# Tuning a minibinder against a DUF4440 protein

The target is a DUF4440 domain-containing protein from Desulfonatronum, and the binder is a 63-residue miniprotein.

Target sequence: MRTVDKDFFNTQVSRPGGSVDDFVNKLPLTATIRRTIMLWLKNSLATSALAIFLLLGLSAQSNAMDNLEAIDTVRMNFNAASMASDALAVADLLDKDAVWVPAGQVAILGREAIKAFYVNRFTDKRTVITLHPGAIQLMGDWAVLHSTFSRLDADRLNREEQTYSGNYLWVLRKQPDGNWKVAYDIWNEVADE

Starting binder: MLSTYMKRLSEDVVYVEMSNPLVTTYARIEFKKNDDGEPILQVPVANVTKDGKITAEIVDKLI

Co-folded model of the target and the binder:
Amino acid sequence: MRTVDKDFFNTQVSRPGGSVDDFVNKLPLTATIRRTIMLWLKNSLATSALAIFLLLGLSAQSNAMDNLEAIDTVRMNFNAASMASDALAVADLLDKDAVWVPAGQVAILGREAIKAFYVNRFTDKRTVITLHPGAIQLMGDWAVLHSTFSRLDADRLNREEQTYSGNYLWVLRKQPDGNWKVAYDIWNEVADE
Amino acid sequence: MLSTYMKRLSEDVVYVEMSNPLVTTYARIEFKKNDDGEPILQVPVANVTKDGKITAEIVDKLI
Repeated sequence: MRTVDKDFFNTQVSRPGGSVDDFVNKLPLTATIRRTIMLWLKNSLATSALAIFLLLGLSAQSNAMDNLEAIDTVRMNFNAASMASDALAVADLLDKDAVWVPAGQVAILGREAIKAFYVNRFTDKRTVITLHPGAIQLMGDWAVLHSTFSRLDADRLNREEQTYSGNYLWVLRKQPDGNWKVAYDIWNEVADE
Repeated sequence: MLSTYMKRLSEDVVYVEMSNPLVTTYARIEFKKNDDGEPILQVPVANVTKDGKITAEIVDKLI
């Protein structure tokens, strides 16, 4: 098993720029170049260009945090939909052409087929799925989320319970309205002893 | 035991491994272009059981 790539999981604190002087002093520059930039910033033309750059950077950071929060909300809404046995609520979280890929089983293609899968599951059993939070990699309007999950199935007729543990991988797509939808769910599981 | 591992291989490729006691799932999320130059998302998936049996599946999506 490979160890976690340090560059991938290195959590760097994004630093919003403070004063203009503070931003320039943190750039990896020679003393001569740093002095030239400071002179340009005191010139009104250069100051306007740097202010625009800083505002774009602050806006991008805020958008990234909003996206991470929105994606985590999709995870929580999936858990809530499972708790409520609500296949329509599950389907509302999916891209129209979403793909479910369970290990060892044929892929389920499209929101409507996936909805039917959950209708069948929720009819037969009370199912409580808990997707755990995980690392999120943003890639423009796409995101990858992976973690573990647990599932409790309780048969509605004979009261038998079975728990499962597994891994899930979501690929999500940001929609034009800003909401995120699940485009792929790739997962495996094992029954708990 | 459960384990997961993800690595960004490039600007357009993410690689994932996910293991449980019975199977390891390998996935590669690839943003690429088809033969007509249209952007697609390709996600090859392979499942390898503990005894070494392999199943694999690729499902493309136009984007």

The binder's five strands lay across a largely β-stranded face of the target. That face offered hydrophobic side chains, including Met139, Trp142, Leu169, Tyr184 and Ile186, alongside polar ones such as Gln137, His146, Asn167 and Asn188.

All structures and binding effects here came from computation, not measurement. Each mutant was built from, and compared with, the best design so far, called the parent. Mutations always refer to the binder.

## 1. L2M, V45L and L62T

Loop residue Leu2 rested on target Thr148, Ser165 and Gly166. Val45, in strand 4, met target Val101 and Ile186, while Leu62 grazed target Arg173.

Honestly, this mutant looked like a wash in the prediction, so the parent stayed. The pose shifted, Met2 lost Thr148, Leu45 lost Val101, and Thr62 had no steady partner. Small gains elsewhere may have offset these losses.

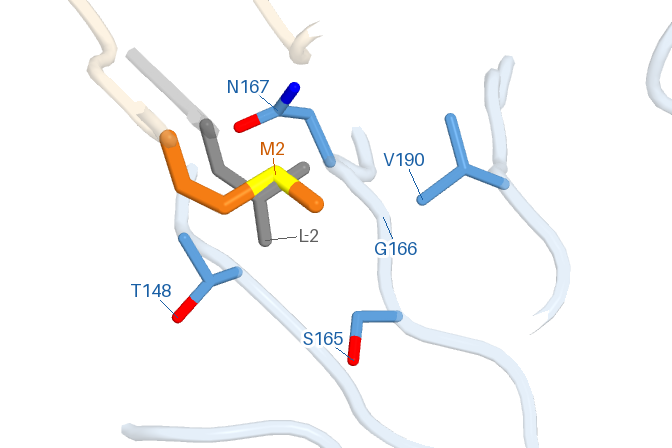
L2M near target Thr148, Ser165 and Gly166, with the old side chain gray, the new one orange and target residues blue. In every panel, a dashed line is a polar contact in that particular model; the description keeps to bonds found in a majority of the models.

## 2. E57I

Glu57, in strand 5, lay against target Ala107 and hydrogen-bonded to its backbone.

Here's what E57I did: it raised predicted affinity, and the mutant became the parent. In a shifted pose, Ile57 only brushed target Val101 and Ala107, so contacts alone do not explain the gain. Perhaps this nonpolar patch suited a hydrocarbon better than a carboxylate, which is costly to strip of water. Isoleucine also favors strands.

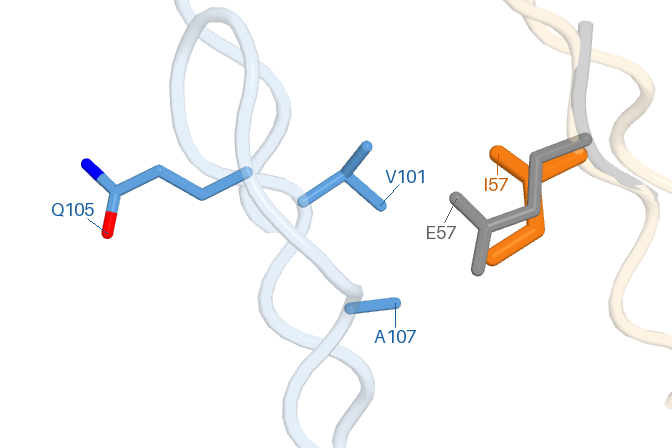
E57I beside target Val101, Gln105 and Ala107.

## 3. R8E, E11D and P21A

Arg8, in strand 1, lay along target Gln137 and Met139. Loop residues Glu11 and Pro21 skimmed target Met139 and Val190, respectively.

Relative to the parent, these mutations were predicted to hurt binding, and they were dropped. Glu8 lost Gln137, and as the pose moved, binder Val59 lost its backbone hydrogen bond to target Tyr184. The shorter, oppositely charged side chain at position 8 is a plausible but unproven cause.

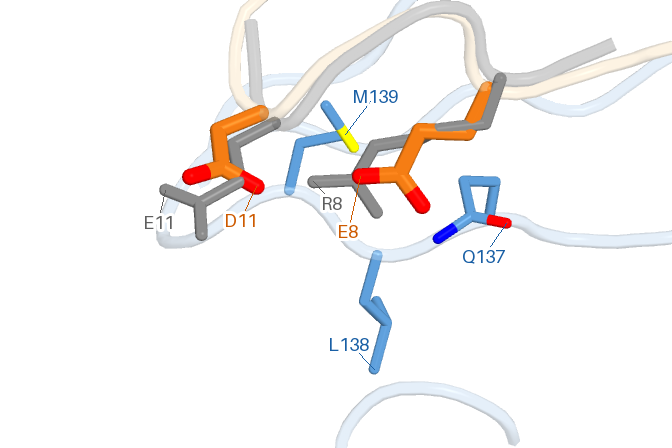
R8E and E11D near target Gln137, Leu138 and Met139.

## 4. R8V, V13G and V43W

Besides Arg8, this mutant changed Val13 in strand 2, which grazed target Met139, and Val43 in strand 4, which sat against target Tyr184.

The modelled result looked like a large step backward and was discarded. Trp43 reached target Leu169, Val171, Tyr184 and Ile186, but the pose shifted, binder Met18 lost Ile186, and Val8 lost Met139. The bulky ring may have crowded the interface, or glycine may have loosened its strand.

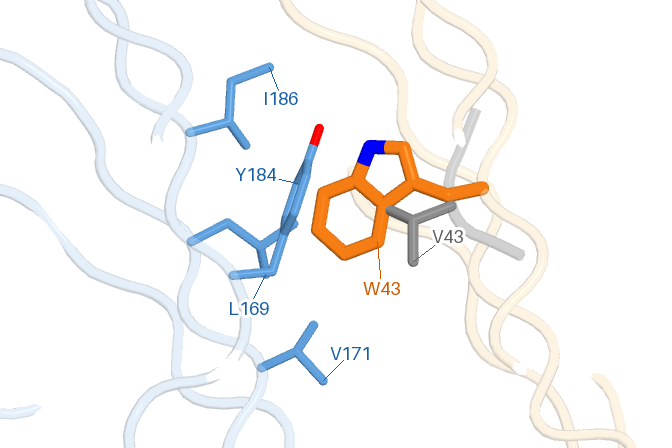
V43W among target Leu169, Val171, Tyr184 and Ile186.

## 5. V48K, I54V and D60E

Val48 in strand 4 and Ile54 in strand 5 had no steady target partners. Asp60, also in strand 5, barely reached target Tyr184.

Together, these mutations raised computed affinity and gave a new parent. None made a new contact itself, but the pose adjusted so that binder Val45 and Ile57 both settled onto target Val101. The benefit was probably indirect and cannot be assigned to one mutation.

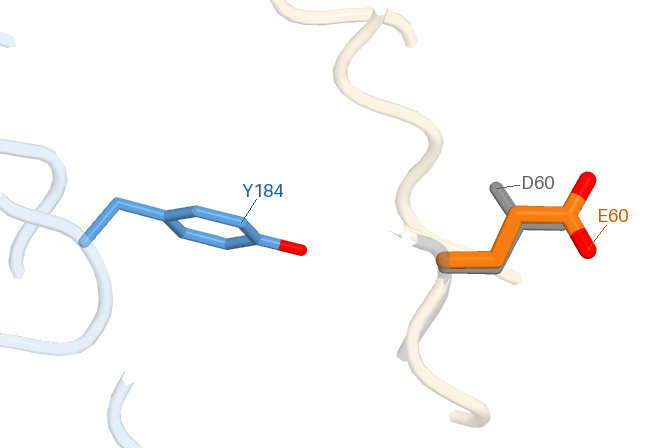
D60E beside target Tyr184.

## 6. N47Q, I57V and E60L

Asn47, in strand 4, touched target Ala103. Ile57 rested on target Val101, and Glu60 skimmed target Tyr184.

This combination was expected to bind less well than the parent and was set aside. Leu60 gained packing against Tyr184, but Gln47 left Ala103, and neither Val57 nor binder Val45 held Val101. Uncovering that patch may have mattered, consistent with valine being too short at position 57.

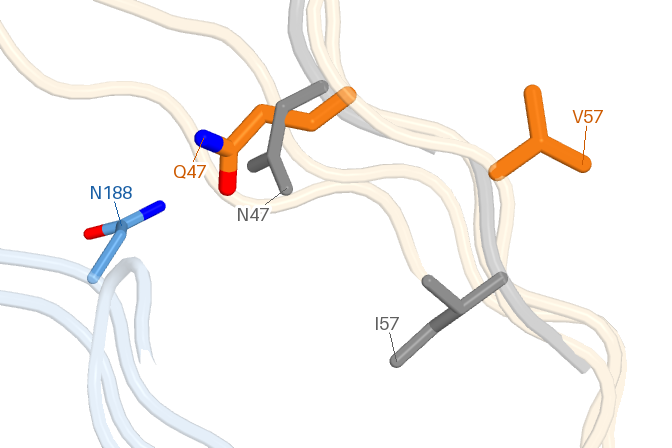
I57V and N47Q with target Asn188, the old binder laid onto the new pose.

## 7. M6S

Met6, in strand 1, spread across target Ala135, Gln137, Val144 and His146.

In the prediction, M6S looked like an even trade, and the parent was kept. In a shifted pose, Ser6 gave up Ala135 and Val144 but hydrogen-bonded to Gln137 and His146. This partly polar pocket seemed to accept a hydroxyl about as readily as a long hydrophobic chain.

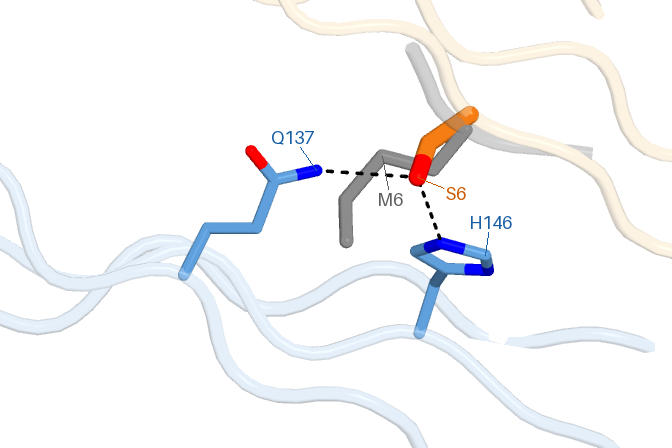
M6S with target Gln137 and His146, the old binder laid onto the new pose.

## 8. E11D, I29L and I63N

Glu11 grazed target Met139, Ile29 in strand 3 met target Val144 and Val171, and the terminal Ile63 leaned on target Trp142.

These changes lowered predicted affinity and were not kept. Asp11 and Leu29 retained their partners, but Asn63 left Trp142, and binder Lys61 lost its hydrogen bond to the backbone of target Asp97. An amide is a poor substitute for hydrocarbon against tryptophan, which may explain part of the decline.

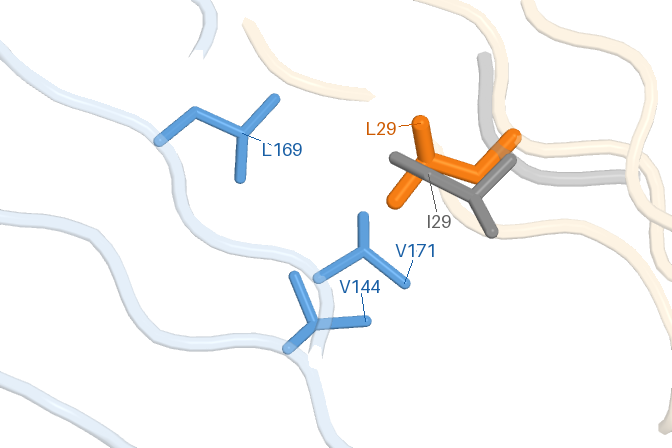
I29L near target Val144, Leu169 and Val171.

## 9. V13M, N20M and V45F

Val13 skimmed target Met139, and Val45 covered target Val101 and Ile186. Asn20, in strand 2, hydrogen-bonded to target Asn188 and the Glu189 backbone while touching Val190.

Against the parent, this mutant was predicted to be strongly detrimental and was rejected. Met13 and Phe45 kept their partners, but Met20 lost the hydrogen bonds, and binder Leu22 slipped off Val190. Removing that polar anchor is a likely cause, though the bulk of Phe45 could have contributed.

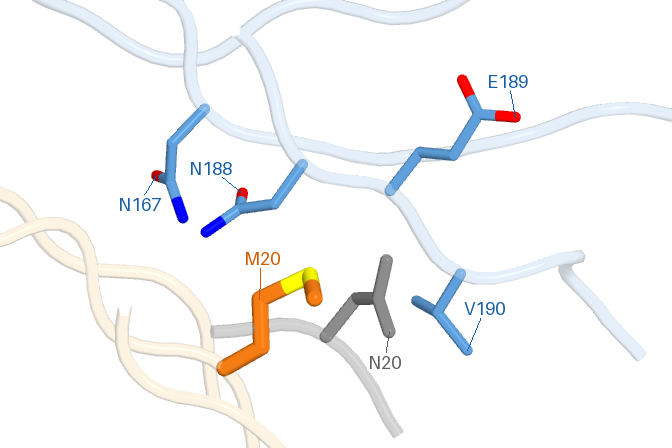
N20M near target Asn167, Asn188, Glu189 and Val190.

## 10. D12I, M18V and L22I

Loop residues Asp12 and Leu22 grazed target Met139 and rested on target Val190, respectively. Met18, in strand 2, nestled among target Asn167, Tyr168, Leu169 and Ile186, its backbone hydrogen-bonded to Asn188.

Honestly, the prediction looked far worse, and the parent stayed. The mutant could not be placed reliably on the target, leaving no contacts to interpret. Valine may be too short for the central space methionine filled, but that is a guess.

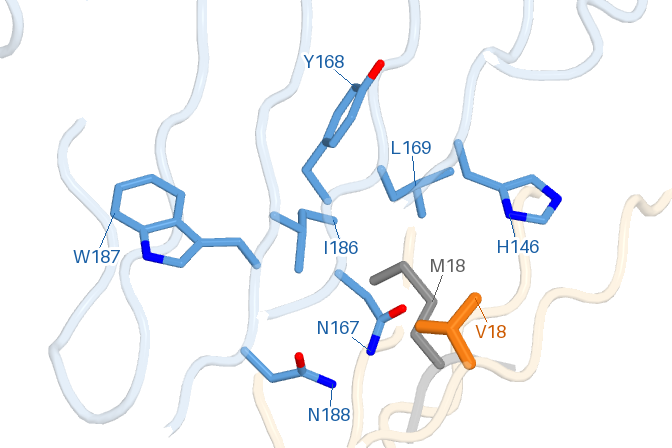
M18V with target Asn167, Tyr168, Leu169, Ile186 and Asn188.

## 11. R8V, L22Y and V45L

Arg8 lay along target Gln137 and Met139 and now also hydrogen-bonded to the Leu138 backbone. Leu22 touched target Val190, and Val45 met target Val101 and Ile186.

Here the computed affinity fell, so the mutations were dropped. Tyr22 kept Val190, but Val8 could not supply the hydrogen bond, and both Leu45 and binder Ile57 lost Val101. Since V45L had appeared in a neutral mutant, it was probably not solely responsible.

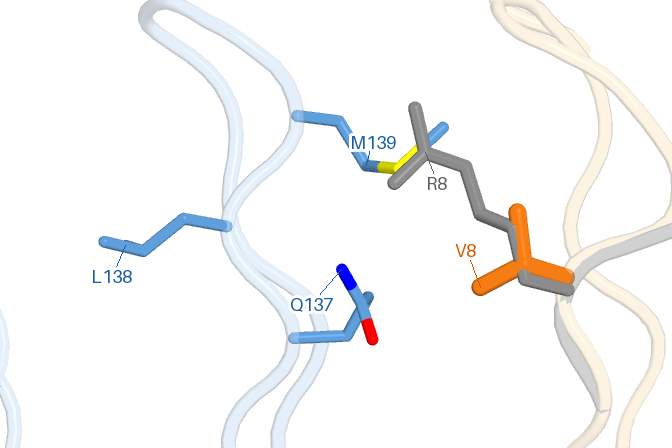
R8V beside target Gln137, Leu138 and Met139.

## 12. V13I, P21E and V45A

Val13 and Pro21 sat at the fringe, near target Met139 and Val190, respectively. Val45 lay against target Val101 and Ile186.

This set was predicted to be neutral for binding, leaving the parent in place. Ile13 and Glu21 remained peripheral, and Ala45 barely reached the target. Binder Thr25 picked up Ile186 in the shifted pose, so neighbors may have compensated for the smaller side chain.

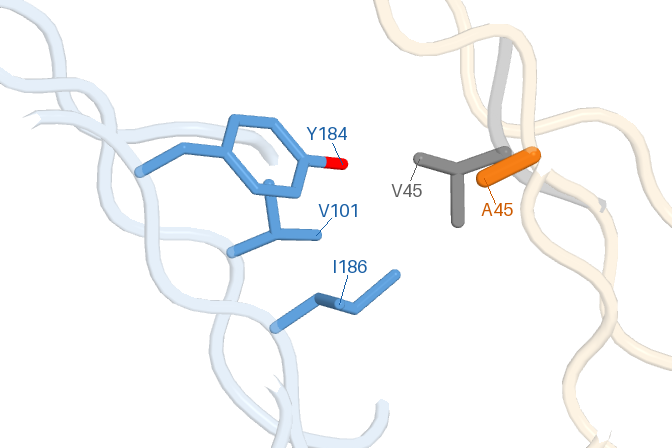
V45A near target Val101, Tyr184 and Ile186.

## 13. V16Y

Val16, in strand 2, touched target Leu169.

V16Y looked like a draw in the model and was not adopted. The ring added target Val144 and His146, but binder Met6 lost those same partners. Tyrosine apparently took over surface that was already covered, for little net gain.

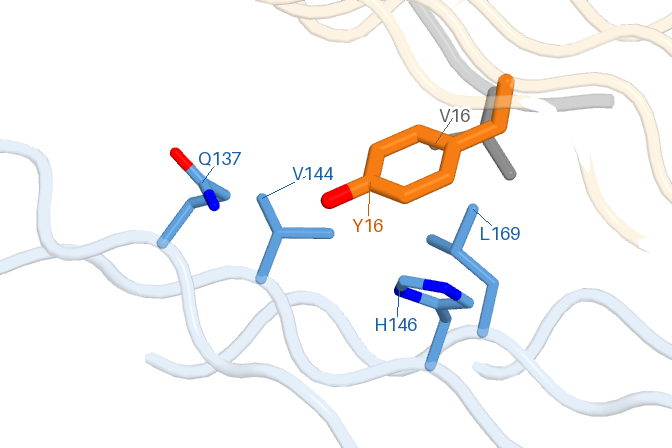
V16Y among target Gln137, Val144, His146 and Leu169.

## 14. R8K

This mutation altered Arg8 alone, with its contacts to target Gln137, Met139 and the Leu138 backbone.

R8K left predicted affinity about unchanged, and arginine stayed. Lys8 kept only Gln137, so the hydrogen bond to Leu138 seemed dispensable. Mutants with glutamate or valine here had fared worse, hinting that length or positive charge mattered, though each carried other mutations.

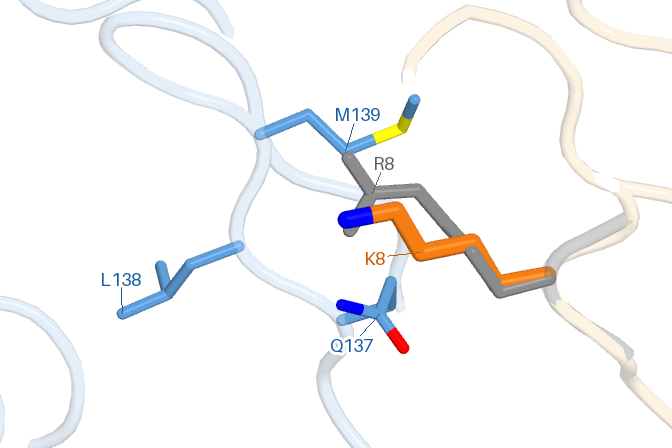
R8K with target Gln137, Leu138 and Met139, the old binder laid onto the new pose.

## 15. L22K, A27L and F31Y

Leu22 rested on target Val190. In strand 3, Ala27 barely reached target Leu169 and Ile186, while Phe31 met target Met139 and Trp142.

Compared with the parent, this mutant was expected to bind more weakly and was discarded. Lys22 kept Val190 and Leu27 gained firmer packing, but Tyr31 lost Met139, and binder Thr4 lost its hydrogen bond to target His146. The added hydroxyl may have suited this hydrophobic patch poorly, or Leu27 may have crowded the center.

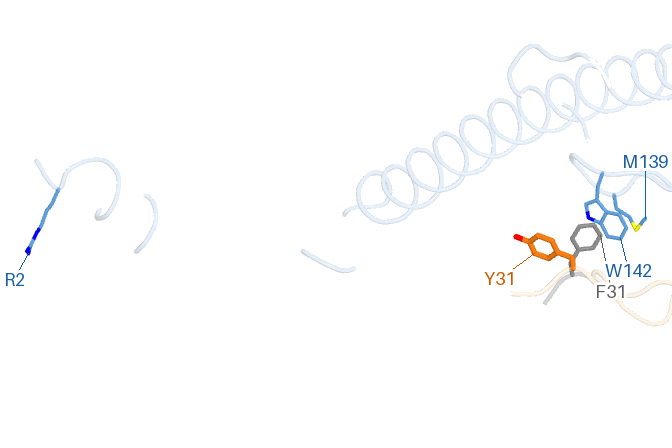
F31Y near target Arg2, Met139 and Trp142.

## 16. S19K, Y26K and V43I

Ser19, in strand 2, hydrogen-bonded through its backbone to target Asn167. Tyr26, in strand 3, had no steady partner, and Val43 sat against target Tyr184.

In the prediction, this mutant looked like an improvement and became the parent. Lys19 kept the backbone bond, Lys26 stayed clear of the target, and Ile43 still met Tyr184. Contacts elsewhere were both gained and lost, offering no clear explanation. Isoleucine may have fitted more snugly without tryptophan's bulk, or the lysines may have helped through charge.

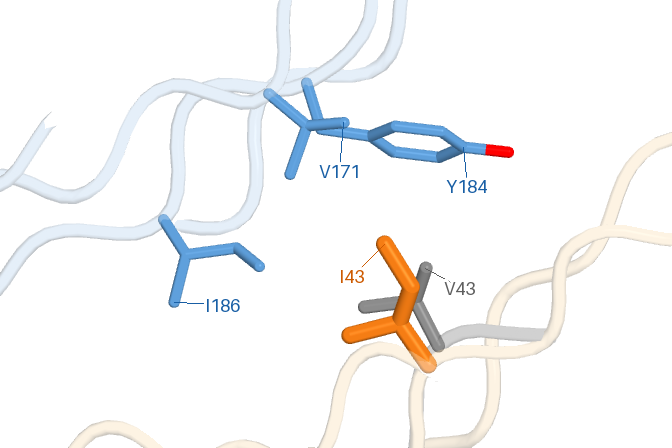
V43I near target Val171, Tyr184 and Ile186.

## The final design

The best design carried S19K, Y26K, V43I, V48K, I54V, E57I and D60E. It was predicted to bind far better than the start, with a confidently modelled interface.

Final binder: MLSTYMKRLSEDVVYVEMKNPLVTTKARIEFKKNDDGEPILQIPVANKTKDGKVTAIIVEKLI

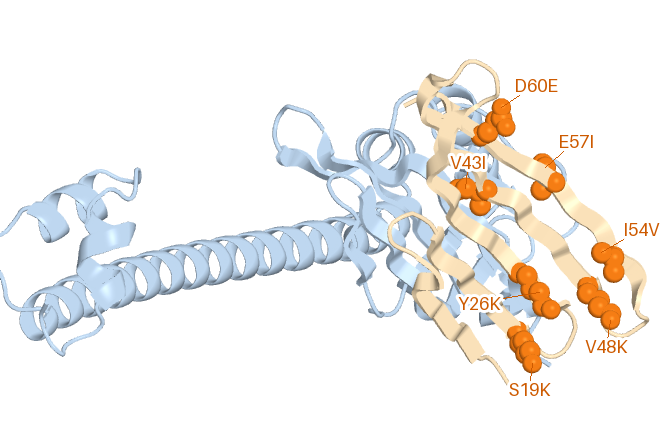
The final complex, with the target pale blue, the binder pale orange and side chains that differ from the start as orange spheres.

## What this target wants

The predictions favor a hydrophobic center: binder Met18 against target Leu169 and Ile186, Ile29 against Leu169 and Val171, Phe31 and Ile63 against Trp142, and a medium aliphatic residue at 43 against Tyr184. Isoleucine rather than glutamate at 57, near target Val101, was the only improvement traced to a single mutation.

Around that center, the favored designs kept polar links: binder Thr4 to target His146, the backbones of 18 and 19 to Asn188 and Asn167, Asn20 to Asn188 and Glu189, and a salt bridge from Lys61 to Asp95. Binder position 8 accepted arginine or lysine, 6 methionine or serine, and 16 valine or tyrosine.

The predictions argue against large aromatics at binder positions 43 and 45, shortening Met18, and removing the hydrogen bonds of Asn20, although each warning comes from a combined mutant. Extra contacts were no guarantee of better predicted binding, especially when the new side chain displaced a neighbor.